# Fitting a nanobody to a Blautia YCII-related protein

A face of beta strands, with adjoining loops and a stretch of helix, forms the surface this nanobody covers on a YCII-related domain-containing protein from Blautia. All structures here are computed, and each outcome comes from comparing predicted interfaces, not from measurement.

Target sequence: MKYVLIFSDGESIEAETCETRKEAHEKMVKSYEKYYPEDQNETWADMSYLGEESALLYLNGDGTCCWSIYAV

Starting nanobody: QVQLQESGGGLVQAGGSLRLSCAASAALSDNYMYGWYRQAPGKERAAAAAADFNGETRAADSVKGRFTISRDNAKNTVYLQMNSLKPEDTAVYYCAAFDFFGPSLDYWGQGTQVTVSS

The predicted pose of the binder on its target:
């Protein structure tokens, strides 16, 4: 069974195939941390989350990034 | 263009229950995440509950165990069941959806007022 990590920033969609759910999750975490704004305030941080199979990140209110993991 | 509309708000006594609905004007894709957010008087908007398209849910600590989020794709509607309401739950409640494959990523409702009297 394979997994797909899907990412969207509202402009484009990226998809990456992974062999395991753990691999997909680790890539999601790294991607989330890469996009996380250094000056993110408490409101946008509270509205954002990093979960097991999905993540939602507000970029200081100037946009949103979303991730999701699928089994295929 | 998809529009979200909340309903089901109103005045309720502490300890009571309400169910909020959020209807989409057209079908979203099968791959959307959604949530309910609230803004109390004098405070900033904060997350109350959210879910992904796989059914993984989360809730703010202040509402954990009391609020349940769900969706009905056949009706293009998401719900927030609010139980054991407290005066501090008084806020405008907004629904939002994040549609990975739609023409826009995010959609927001206009809000519905919930007032919990002691």
């Amino acid at each position: 069974m394979k997994y797909v990590l899907i990412f969207s920033d509202g402009e484009s969609i990226e998809a990456e195939t992974c062999e395991t759910r753990k691999e997909a999750h680790e890539k999601m975490v790294k991607s989330y941390e890469k996009y996380y704004p250094e000056d993110q305030n408490e409101t946008w941080a509270d509205m954002s989350y990093l979960g097991e199979e999905s993540a939602l990140l507000y970029l200081n209110g100037d946009g949103t990034c979303c991730w999701s993991i699928y089994a295929v | 263009q998809v529009q979200l509309q909340e309903s089901g708000g109103g005045l309720v006594q502490a300890g009571g229950s309400l169910r909020l609905s959020c209807a989409a004007s057209a079908a979203l894709s099968d791959n959307y995440m959604y949530g309910w957010y609230r803004q109390a008087p004098g405070k900033e908007r904060a997350a109350a509950a959210a879910a992904d398209f796989n059914g993984e849910t989360r809730a703010a600590d202040s509402v954990k165990g009391r609020f349940t989020i769900s969706r009905d794709n056949a009706k293009n509607t998401v719900y927030l069941q609010m139980n054991s309401l407290k005066p501090e739950d008084t806020a405008v409640y907004y629904c939002a959806a994040f549609d990975f494959f739609g023409p826009s990523l995010d959609y927001w409702g206009q809000g519905t007022q919930v007032t919990v009297s002691s």

Residues are numbered sequentially along each chain, without an antibody numbering scheme. CDR1, CDR2 and CDR3 are the binder's variable loops. Each mutant is made from, and compared with, the incumbent: the best design so far.

## 1. M33E/G102R

Problem: What follows when M33E/G102R puts an acid in CDR1 and a base in CDR3?

Solution: The predicted effect is negative. Binder M33 only grazes target Y49, S54, A55 and W67, and binder G102 has no consistent partner. The mutant cannot be placed reliably on the target, so contacts do not reveal which replacement matters.

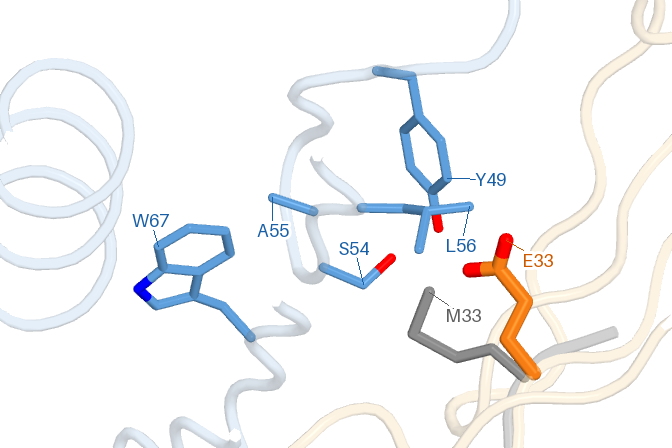
M33E overlaid on the earlier pose, with the old side chain gray, the new one orange, and target residues including Y49 and W67 blue. Throughout, dashed lines are the polar contacts of just the one model drawn; the text follows the consensus of the predictions, so the two can differ.

## 2. E56H

Problem: E56H exchanges a CDR2 glutamate for histidine. How does the mutant compare?

Solution: Predicted affinity decreases. Binder E56 hydrogen-bonds to the backbone of target E52 and E53, despite the like charge on E53. Histidine would remove that repulsion, but its binding arrangement is uncertain, suggesting that the backbone bonds matter more.

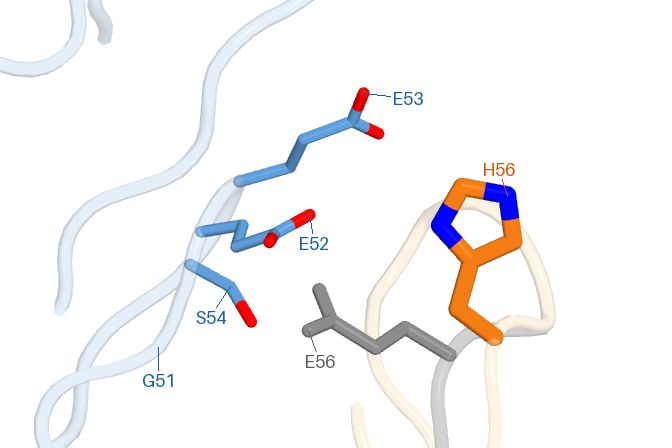
E56H beside target G51, E52, E53 and S54.

## 3. L105F

Problem: What does an aromatic ring do in CDR3, through L105F?

Solution: It is predicted to weaken binding. Binder L105 rests against target G10, T64 and C66, whereas the mutant finds no dependable placement. The larger, stiffer ring may not fit this arrangement of the loop.

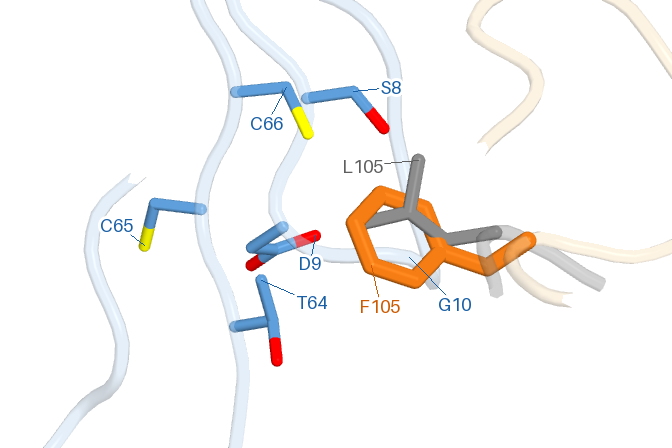
L105F near target G10, T64 and C66.

## 4. E56N/F100V

Problem: E56N/F100V shortens side chains in CDR2 and CDR3. What is the effect?

Solution: The modelled interaction gets weaker. Binder F100 lies across target strand residues I6, S8, C66, W67 and S68. Valine probably covers less, and asparagine may miss the backbone that binder E56 reaches, but the mutant's structure is too uncertain to confirm either idea.

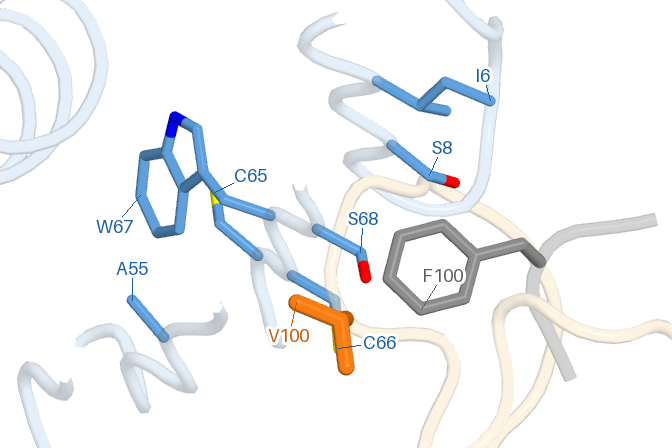
F100V overlaid on the earlier pose, near target I6, S8, C66, W67 and S68.

## 5. F53P/R58H/G102R/P103A

Problem: How does F53P/R58H/G102R/P103A, spanning CDR2 and CDR3, fare?

Solution: Predicted affinity increases, and this mutant becomes the incumbent. Binder P53 gives up most of phenylalanine's contact with target S68 and Y70, while binder H58 stays against target Y49. In CDR3, R102 brushes target S8 and G10, and A103 settles on target S8 and D9, where neither predecessor had a lasting contact.

The backbone of binder F101 gains a hydrogen bond to target S8, and binder D52 and E56 no longer crowd the charge of target E53, although binder F100 leaves target I6. Adding one proline and removing another may reshape both loops, but no replacement can be credited alone.

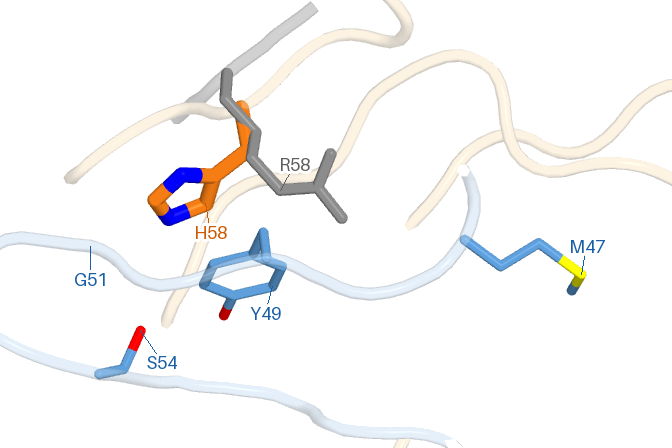
R58H with target M47, Y49, G51 and S54.

## 6. F100W

Problem: F100W enlarges a CDR3 aromatic ring. Which way does the prediction move?

Solution: The replacement is predicted to be deleterious. Tryptophan keeps phenylalanine's contacts with target C66 and W67, adds target S54, A55 and S68, and hydrogen-bonds to S68 and the W67 backbone. These gains do not explain the result: more contacts need not mean a better fit.

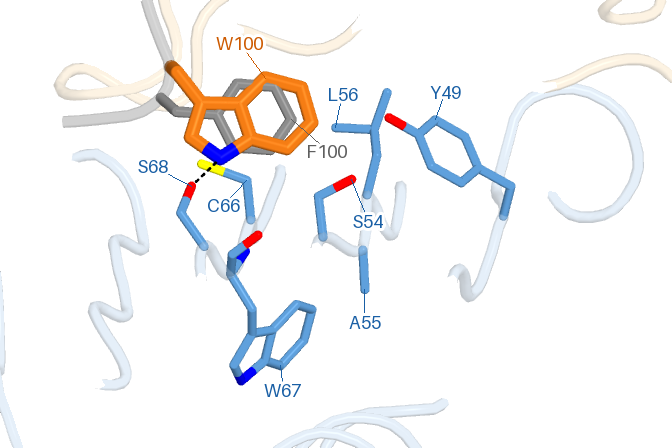
F100W among target S54, A55, C66, W67 and S68.

## 7. N54S

Problem: What comes of N54S, a smaller polar residue in CDR2?

Solution: The predicted effect is positive, and N54S is carried forward. Binder N54 hydrogen-bonds to target E53 and the I69 backbone, while serine simply rests against E53. The contacts offer no clear reason, though a smaller residue might let the loop settle more comfortably.

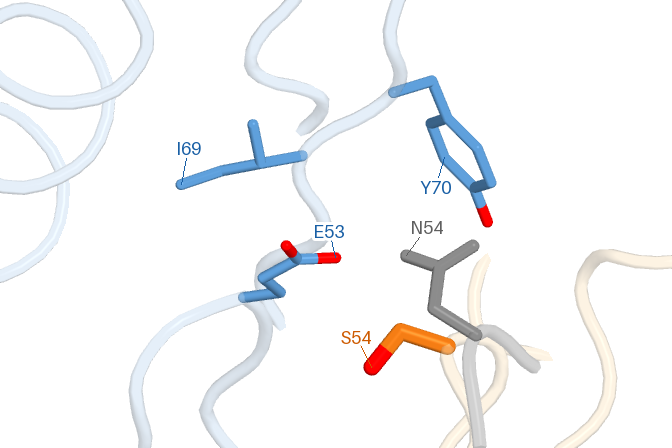
N54S beside target E53, I69 and Y70.

## 8. F100I/F101S

Problem: F100I/F101S swaps neighbouring CDR3 rings for a branched and a polar side chain. What results?

Solution: Predicted affinity decreases sharply. Binder F100 covers target S54, C66, W67 and S68, while binder F101 meets target I6, I13 and Y70. No trustworthy complex emerges without them. The rings plausibly form a hydrophobic anchor on the strands, though their contributions are not separated here.

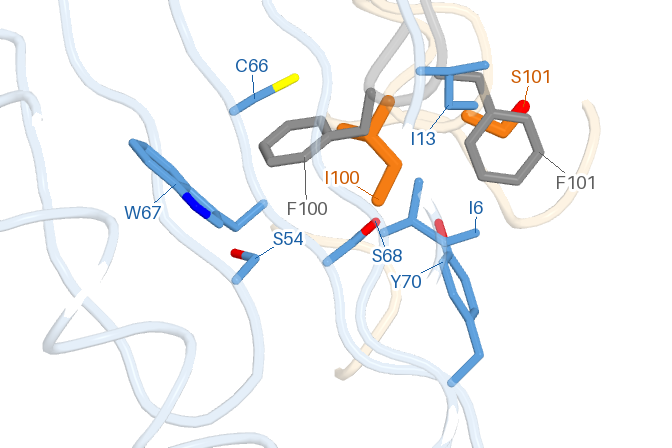
F100I/F101S overlaid on the earlier pose, with target I6, I13, C66, W67 and Y70.

## 9. M33E/F98L

Problem: How does M33E/F98L, pairing a CDR1 acid with a smaller CDR3 hydrophobe, compare?

Solution: The modelled interaction gets stronger, giving a new incumbent. Binder M33 touches target Y49 and L56; glutamate keeps the Y49 contact and adds a hydrogen bond, a natural pairing for carboxylate and tyrosine. Binder L98 retains target L56 but releases T64 and C66, and binder A103 picks up T64.

Either replacement could be responsible. The incumbent now contains both M33E and G102R, the pair from mutant 1, so their effect appears to depend on their surroundings.

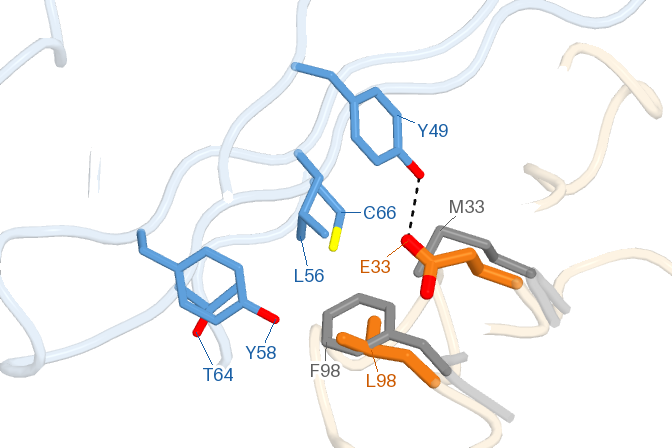
M33E/F98L with target Y49, L56, T64 and C66.

## 10. S29G/D30G/F100M/S104R

Problem: What happens with S29G/D30G/F100M/S104R, which alters CDR1 and CDR3?

Solution: The combination is predicted to weaken binding. Binder F100 spans target S54, A55, C66 and W67, but methionine reaches only C66. Binder G30 gains a backbone hydrogen bond to target Y70, which aspartate merely skims, while binder positions 29 and 104 remain unengaged. Binder Y37 and D52 also lose their packing against target M47 and Y49, respectively. Losing the flat ring is a plausible cause, but is not isolated.

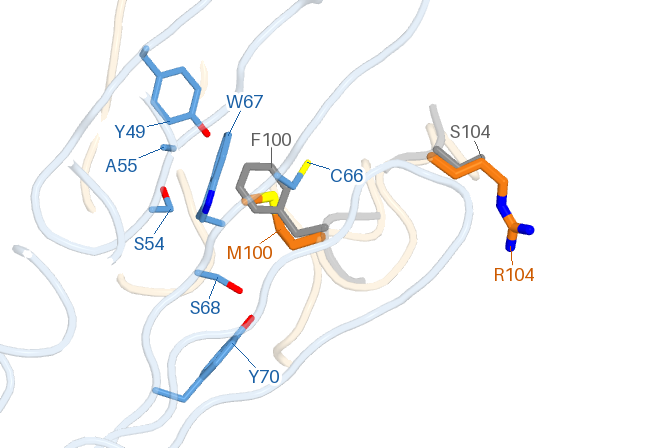
F100M/S104R, shown with target S54, A55, C66 and W67.

## 11. S29G

Problem: What does the CDR1 replacement S29G do alone?

Solution: It is predicted to be neutral, and the incumbent stays. Neither serine nor glycine holds a contact with the target, consistent with a position outside the interface.

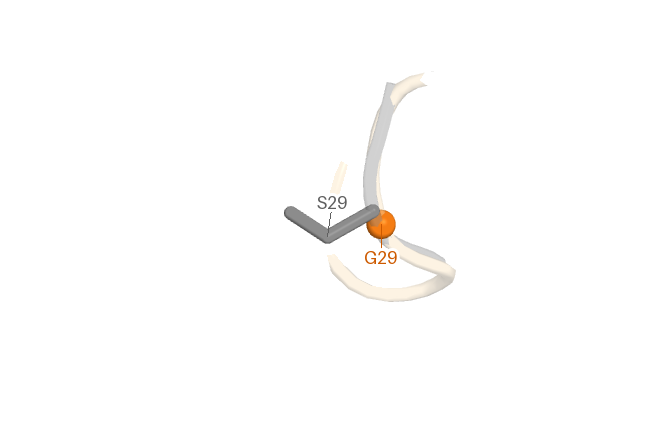
S29G, with no target residue near enough to draw.

## 12. L105F

Problem: How does L105F behave in the present incumbent's CDR3?

Solution: Predicted affinity is essentially unchanged, and the replacement is not kept. Binder L105 now lacks a regular partner, and phenylalanine reaches target Y58. Other contacts trade off: binder L98 gains target C66, for example, while binder Y37 loses target M47. The contrast with mutant 3 may arise because leucine no longer sits against the target.

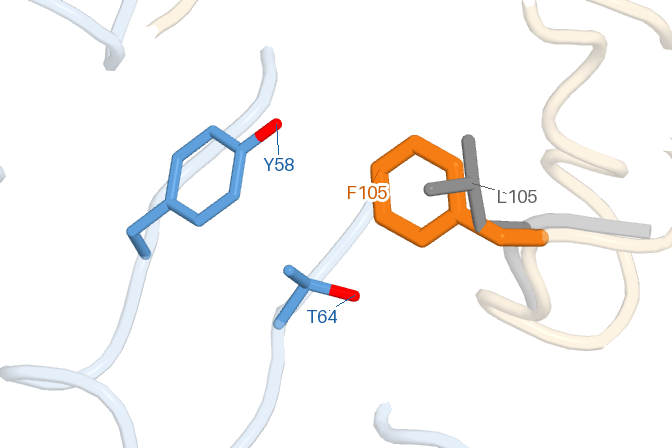
L105F near target Y58 and T64.

## 13. H58Y

Problem: H58Y exchanges one CDR2 ring for another. What is the consequence?

Solution: The predicted effect is strongly negative. Tyrosine keeps histidine's contact with target Y49 and adds target G51. However, binder E56 loses G51, and the backbone of binder D61 loses its hydrogen bond to target D46. The bulkier ring may push its neighbours out of position.

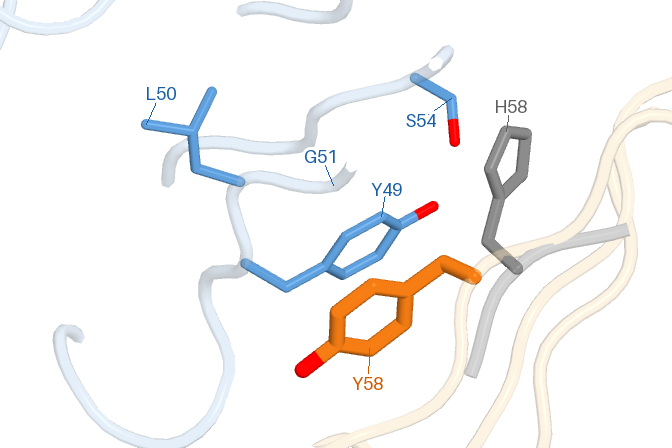
H58Y, with the old binder overlaid on the new pose, near target Y49, L50 and G51.

## 14. S104R

Problem: What does S104R, adding positive charge to CDR3, do alone?

Solution: The modelled interaction stays about the same, so serine remains. Neither side chain engages the target, although binder A103 gains contact with target C66. With S29G also neutral, the loss in mutant 10 more likely reflects F100M, D30G or a combined effect.

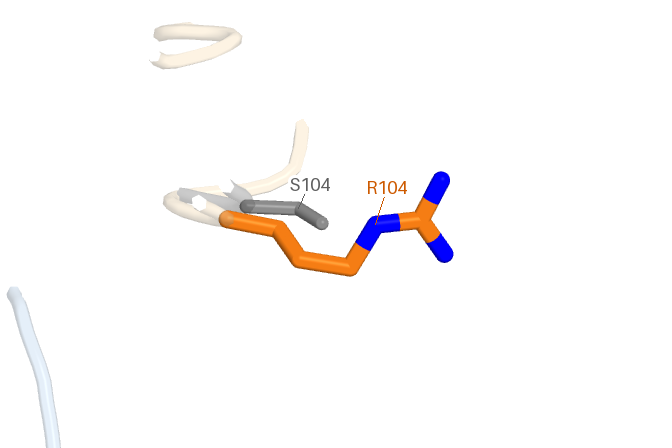
S104R, with no target residue within drawing distance.

## 15. D52L/S54D/E56R/F100Y

Problem: D52L/S54D/E56R/F100Y redistributes CDR2 charges and adds a CDR3 hydroxyl. How does it fare?

Solution: It is predicted to be highly deleterious. In the incumbent, binder D52 hydrogen-bonds to target S54, binder S54 touches target E53, and binder E56 bonds to the target E52 backbone. Leucine's side chain cannot hydrogen-bond, the new aspartate may repel E53, arginine reverses a charge, and tyrosine may bury a hydroxyl against the strands. These remain possibilities, since the mutant's position on the target is unresolved.

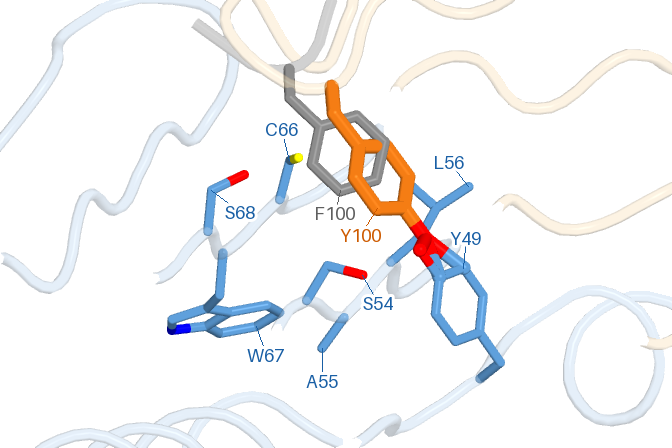
F100Y with target S54, A55, C66 and W67.

## 16. D52S

Problem: What follows from D52S, which puts a small, uncharged residue in CDR2?

Solution: The modelled interaction gets much weaker. Serine preserves the hydrogen bond to target S54 but loses aspartate's contact with target Y49, and binder F100 slips off target S54. A new bond from binder E56 to the target E53 backbone evidently does not compensate. Aspartate's size or charge seems to matter beyond its hydrogen bond.

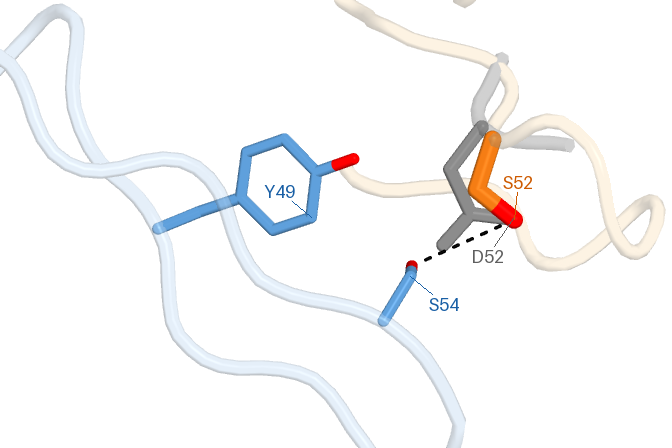
D52S beside target Y49 and S54.

## The resulting design and what the target wants

The best design is mutant 9, carrying M33E/F53P/N54S/R58H/F98L/G102R/P103A. Its predicted binding is far stronger than that of the starting nanobody, and its interface is modelled with confidence.

Final sequence: QVQLQESGGGLVQAGGSLRLSCAASAALSDNYEYGWYRQAPGKERAAAAAADPSGETHAADSVKGRFTISRDNAKNTVYLQMNSLKPEDTAVYYCAALDFFRASLDYWGQGTQVTVSS

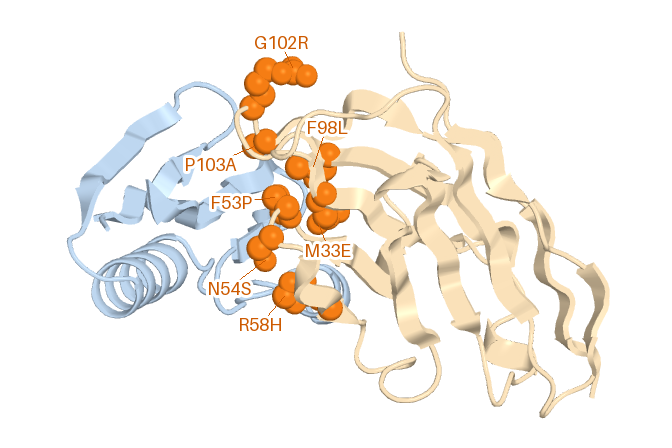
The final complex, with the target pale blue, the binder pale orange, and side chains that differ from the start as orange spheres.

On the target's strands, the predictions favor hydrophobic coverage from CDR3. Binder F100 lies on target S54, A55, C66 and W67, and binder F101 covers target I6, I13 and Y70 while its backbone bonds to S8. Smaller binder residues L98 and A103 complete the patch.

Around target Y49 and the acidic loop beside it, the predictions favor closely sized polar residues: binder E33 bonding to Y49, binder D52 and H58 resting against it, binder S54 beside target E53, and binder E56 reaching the loop's backbone. The binder's framework adds Y37 and A47 against the target helix at M47, though these positions are untested.

The predictions argue against replacing binder F100 or removing it together with F101, shrinking D52 to serine, putting histidine at position 56, or enlarging H58 to tyrosine. They favor preserving the paired phenylalanines and the polar network over simply adding contacts.